# Sequence changes in a minibinder against a DUF4287 domain-containing protein

The target is a DUF4287 domain-containing protein from Micrococcales.

Target sequence: MTDWVAQPGHDDDLVRSNTGHGWDEWVRLLDAGPGRAAGHTEQARWVREEHGVDGWWAQSVVVGYERIVGIRLPGQMPDGTFTVSRSRILDMDADTWRARLLDDATRAALFEPLGTTLRSKPEARSLRFDLADGDTSLGVVAVALDPLAERVRLTITHEKLADPGAAERWKDHWSAWIGGLGTEQSS

Starting binder: MLSRKELKKIIKKLMHLPIDPGIYEVLEYLMDSDLSDEEMEEYVRYNIEKVNEFLGDDYSMDEFIDD

All structures and outcomes here come from computational prediction, and none is a laboratory measurement.

## Helix and loop contacts with charged target residues

In round 1, the binder change Y43K/N47M ranks worse than the starting design, which remains the baseline. In helix 3, binder Y43 hydrogen-bonds to target D54 and lies against target W56 and W57. Lysine keeps only the W56 contact, and binder M47 settles against the same tryptophan. The lost contacts may explain the decline, but neither change is tested alone.

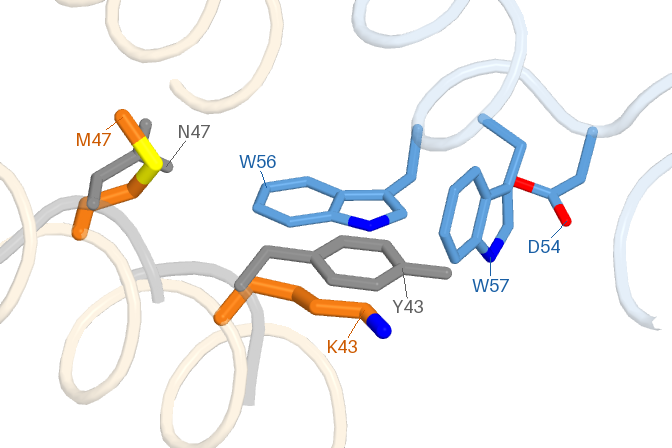
Y43K/N47M beside target D54, W56 and W57, with old side chains in gray, new ones in orange and target residues in blue. Throughout, dashed lines are the polar contacts of just the one model drawn; the text counts only contacts that most of the models share.

Round 2, D20P/E63L, underperforms by a wide margin in silico. Both loop acids of the binder form salt bridges, D20 with target R67 and E63 with target R153, and D20 also hydrogen-bonds to the target G75 backbone. The variant cannot be placed reliably on the target, plausibly because neither replacement can pair with arginine.

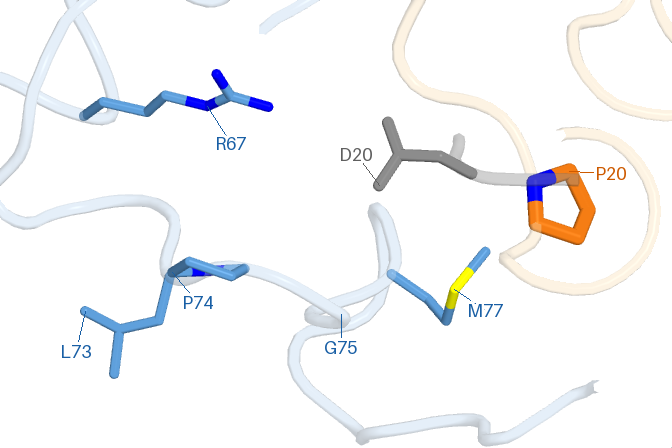
D20P near target R67, G75 and M77.

D20E/F54V, in round 3, also ranks far worse. Glutamate keeps the charge but lengthens the side chain, while valine removes the helix 3 ring that rests on target G75. Either could disturb the fit, though the predicted arrangement is too uncertain to show how.

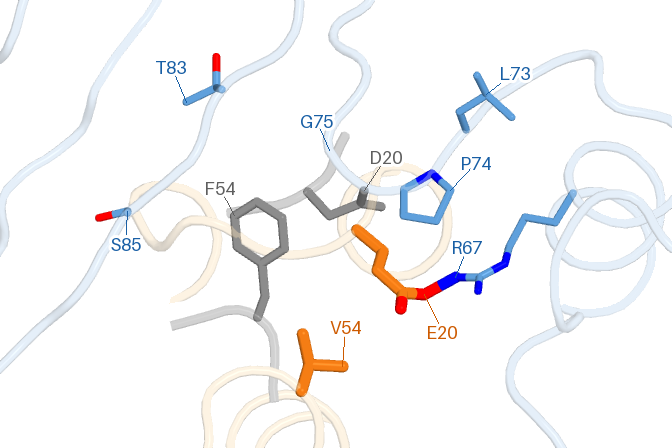
D20E/F54V with target R67, G75 and S85.

Round 4 combines Y43K/E53K/Y59F/M61L and is computed to be strongly unfavorable. Binder K43 again gives up target D54 and W57, and binder K53 loses a faint contact with target R86. On the binder's C-terminal loop, F59 still meets target R153, and position 61 has no lasting partner. The contacts do not explain why the drop exceeds that of round 1.

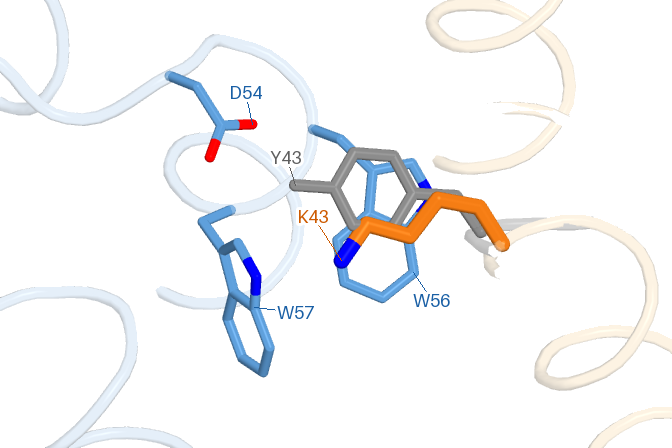
Y43K next to target D54, W56 and W57.

In round 5, P21L/Y59L ranks far worse than the baseline. Binder P21, in helix 2, fits against target G75 and M77, whereas leucine reaches target R72 and P78 instead. Binder L59 keeps the contact with target R153. Loss of the compact, rigid proline is a possible cause, although the pair does not isolate it.

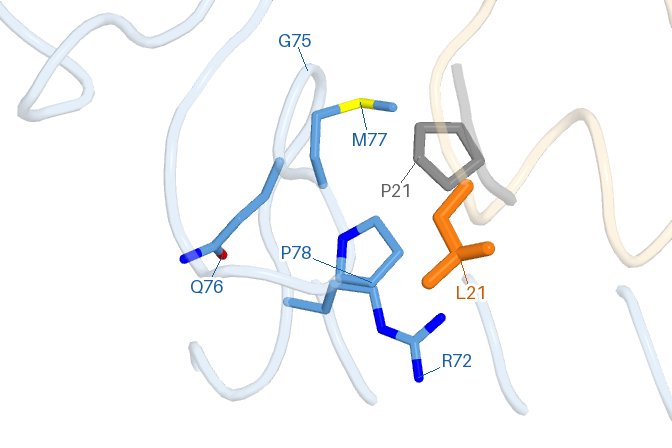
P21L among target R72, G75, M77 and P78.

## The target strands around S87 and R153

E53P/E63Q underperforms heavily in silico in round 6. No dependable binding geometry emerges. Glutamine cannot form the salt bridge from binder E63 to target R153, and proline may distort helix 3 just before the binder residues that hydrogen-bond to the target strand.

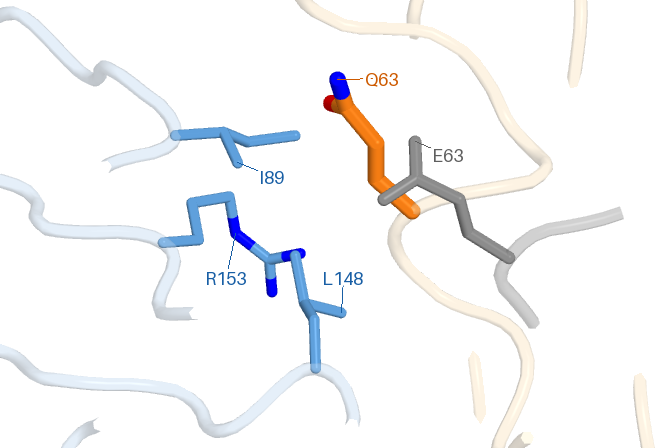
E63Q near target I89, L148 and R153.

Round 7, L55A/E63R, is computed to be highly unfavorable. Binder L55 lies across target S85 and S87, and its backbone hydrogen-bonds to target R86 and S87. Alanine removes most of that side chain, and arginine at binder position 63 would face the like charge of target R153. Both explanations are tentative, since the variant's placement is unresolved.

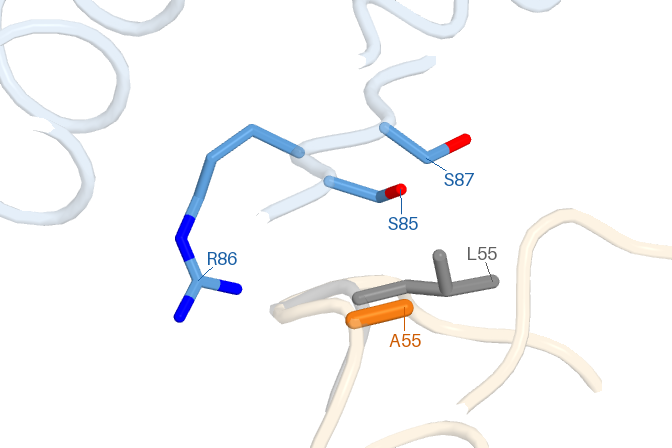
L55A laid onto the baseline's pose, with target S85, R86 and S87.

## The W56 surface and the adjoining strands

In round 8, Y46I/Y59I ranks better and becomes the baseline. In helix 3, binder I46 stays on target W56 but no longer reaches target L14. Binder I59 retains target R153, while binder L55 loses its packing against target S87. Neither tyrosine appears necessary, but the contacts offer no clear reason for the gain.

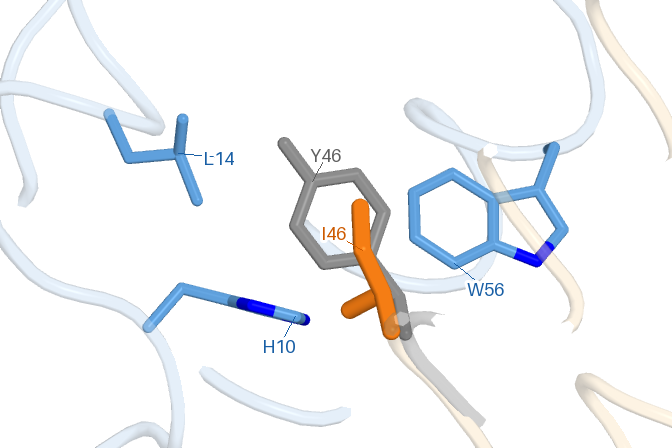
Y46I beside target H10, L14 and W56.

Round 9, R4K/V26L/Y43K/F54W, outperforms that baseline in silico, and all four changes carry forward. In helix 2, binder L26 covers target W56, Q59 and S60 and makes a backbone hydrogen bond to W56, where the baseline's valine meets only Q59. The larger ring of binder W54 keeps target G75 and extends to target P74, T83 and V84. Binder K43 now forms a salt bridge with target D54, while binder K4 stays out of the interface.

Fuller packing at binder positions 26 and 54 is a reasonable explanation. Y43K also appears in two poorer variants, both lacking this salt bridge, so its effect may depend on its neighbors or be outweighed by them.

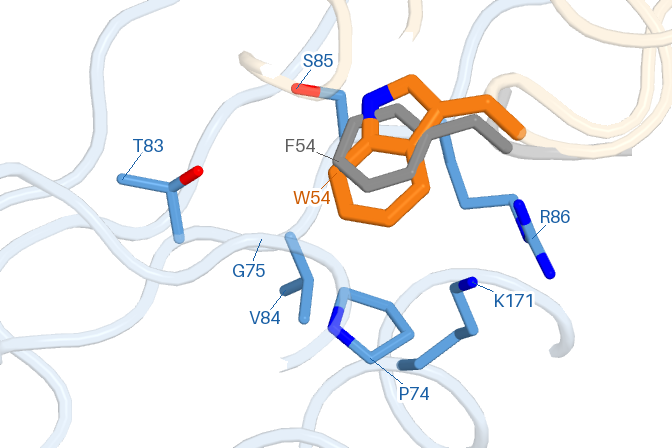
F54W with target P74, G75 and T83 through R86.

L35Y/K50L is computed to be favorable in round 10 and joins the baseline. Binder L35, in a loop, only grazes target D54. Tyrosine rests against target D54 and W56 and hydrogen-bonds to D54 and the W56 backbone, a good match for a site that is both polar and aromatic. In helix 3, binder L50 gives up lysine's hydrogen bond to the target G9 backbone and sits against target G9 and H10. Binder L55 also regains a backbone hydrogen bond to target R86. Either change could account for the improvement.

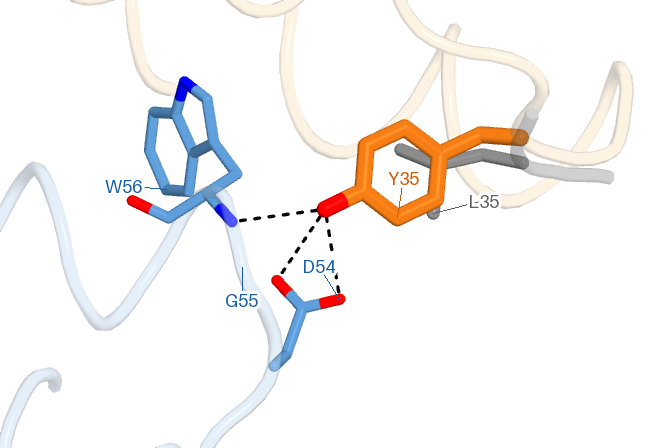
L35Y alongside target D54, G55 and W56.

In round 11, L55F/I65M ranks about level with the baseline and is not kept. Binder F55 preserves the backbone hydrogen bonds to the target strand and reaches target T155. However, binder P18 loses target T155 and binder W54 loses target P74, so the gain and losses may cancel. Binder position 65 has no persistent contact in either form.

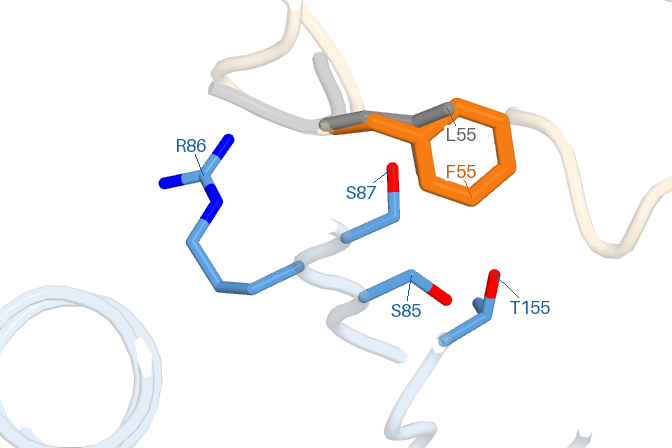
L55F near target S85, R86, S87 and T155.

Round 12, N47A/G56Y, is computed to be roughly neutral, leaving the baseline in place. Binder A47 largely withdraws from target W56, while binder Y56, in the loop after helix 3, leans on target R86. These effects may offset each other, or both may be minor.

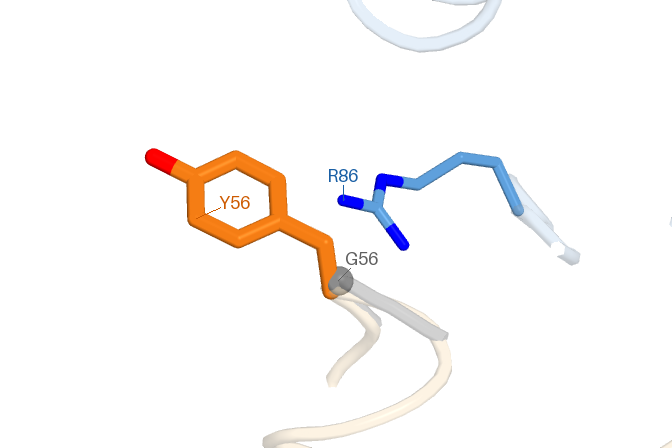
G56Y beside target R86.

Y35L/N47L performs much like the baseline in silico in round 13 and is not adopted. Restoring leucine at binder position 35 removes the hydrogen bonds to target D54 and W56. Binder L47 stays against target W56, and binder I46 picks up target L14. Either leucine at 47 compensates, or the tyrosine contributes less than its contacts suggest.

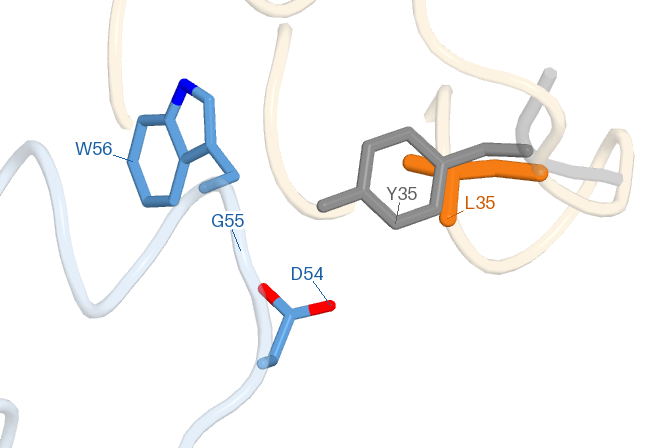
Y35L with target D54, G55 and W56.

## The Q59 face and the T155 strand

In round 14, L26F/Y29E ranks worse. Binder F26 keeps leucine's contacts and adds target V63, and binder E29 still lies along target G55, W56 and Q59. Binder L50 loses target G9, but the contacts otherwise explain little. Phenylalanine may be too bulky, or a carboxylate may be costly to shield from water beside the target tryptophan.

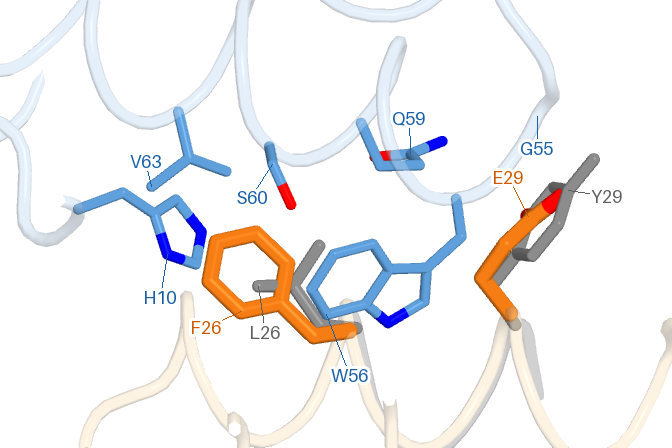
L26F/Y29E among target G55, W56, Q59, S60 and V63.

Round 15, E6Q/L55F, leaves the ranking essentially unchanged and is not carried forward. Binder position 6, in helix 1, does not engage the target. Binder F55 again reaches target T155, and binder D57 gains a hydrogen bond to the target R88 backbone. Meanwhile, binder P18, L26 and W54 lose packing against target T157, W56 and P74, respectively. As in round 11, the ring seems to redistribute contacts without net benefit.

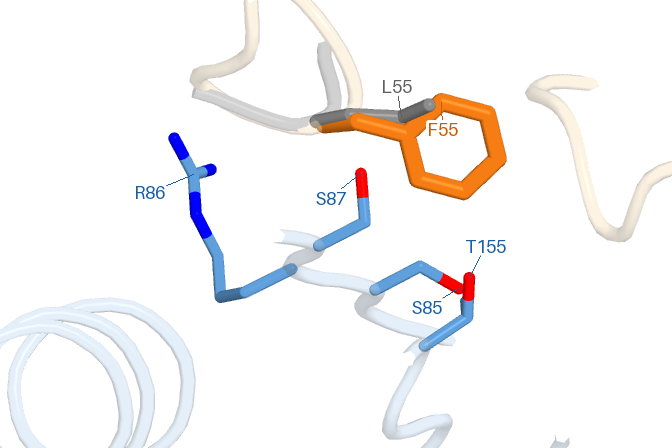
L55F against target S85 through S87 and T155.

P18M/Y29F, in round 16, is computed to be about neutral, so the baseline stands. Binder F29 keeps target G55, W56 and Q59, suggesting that the tyrosine hydroxyl is dispensable. Binder M18 loses the loop proline's backbone hydrogen bond to target S85 and its contacts with target T155 and T157. Why this carries no apparent cost is unclear.

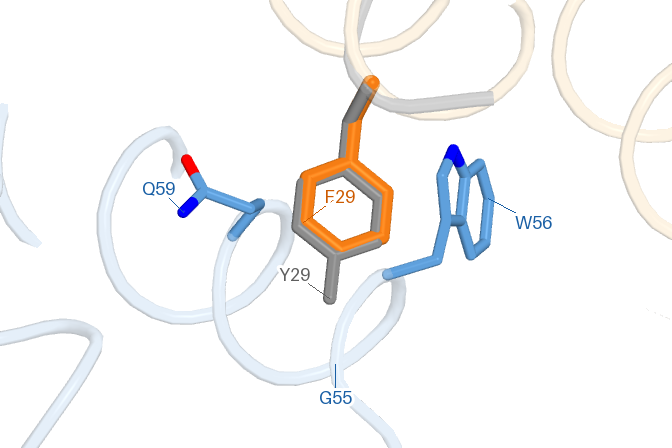
Y29F next to target G55, W56 and Q59.

## The assembled interface

The best design is the one from round 10, which ranks far better than the start and has a confidently predicted interface. It carries R4K/V26L/L35Y/Y43K/Y46I/K50L/F54W/Y59I.

Best binder: MLSKKELKKIIKKLMHLPIDPGIYELLEYLMDSDYSDEEMEEKVRINIELVNEWLGDDISMDEFIDD

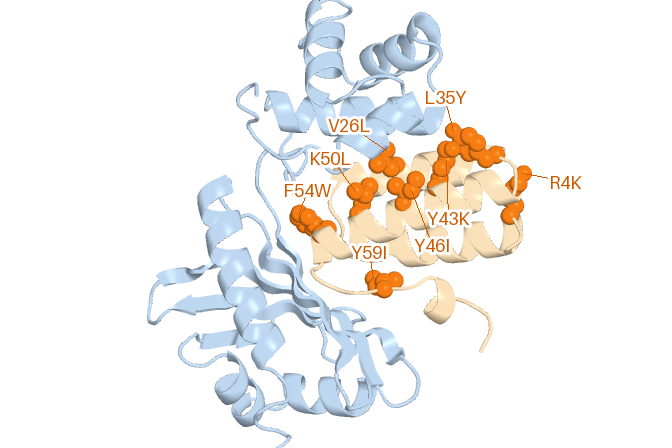
The whole complex, with the target in pale blue, the binder in pale orange and side chains that differ from the start as orange spheres.

The predictions favor a largely hydrophobic surround for target W56, supplied by binder L26, L30, I46 and an aromatic ring at position 29. At its edge, binder Y35 and K43 give target D54 polar partners, although neither is shown to be required, and binder L50 covers target G9 and H10. Along the target strand from T83 to S87, the favored binder has a large aromatic at position 54 and leucine or phenylalanine at 55, with their backbone hydrogen bonds intact.

The predictions also favor acids facing the target's arginines: binder D20 with target R67, binder E25 with target R72, and binder D57 and E63 with target R153. Of these acids, E25 and D57 are never varied. Binder positions 18 and 47 appear more tolerant, and isoleucine suffices at 59.

Every variant that replaces binder D20, P21 or E63 ranks far worse, so these are best retained. The predictions also weigh against small side chains at binder positions 54 and 55, proline or lysine at 53, and phenylalanine at 26 paired with glutamate at 29, though all of this evidence comes from combined changes.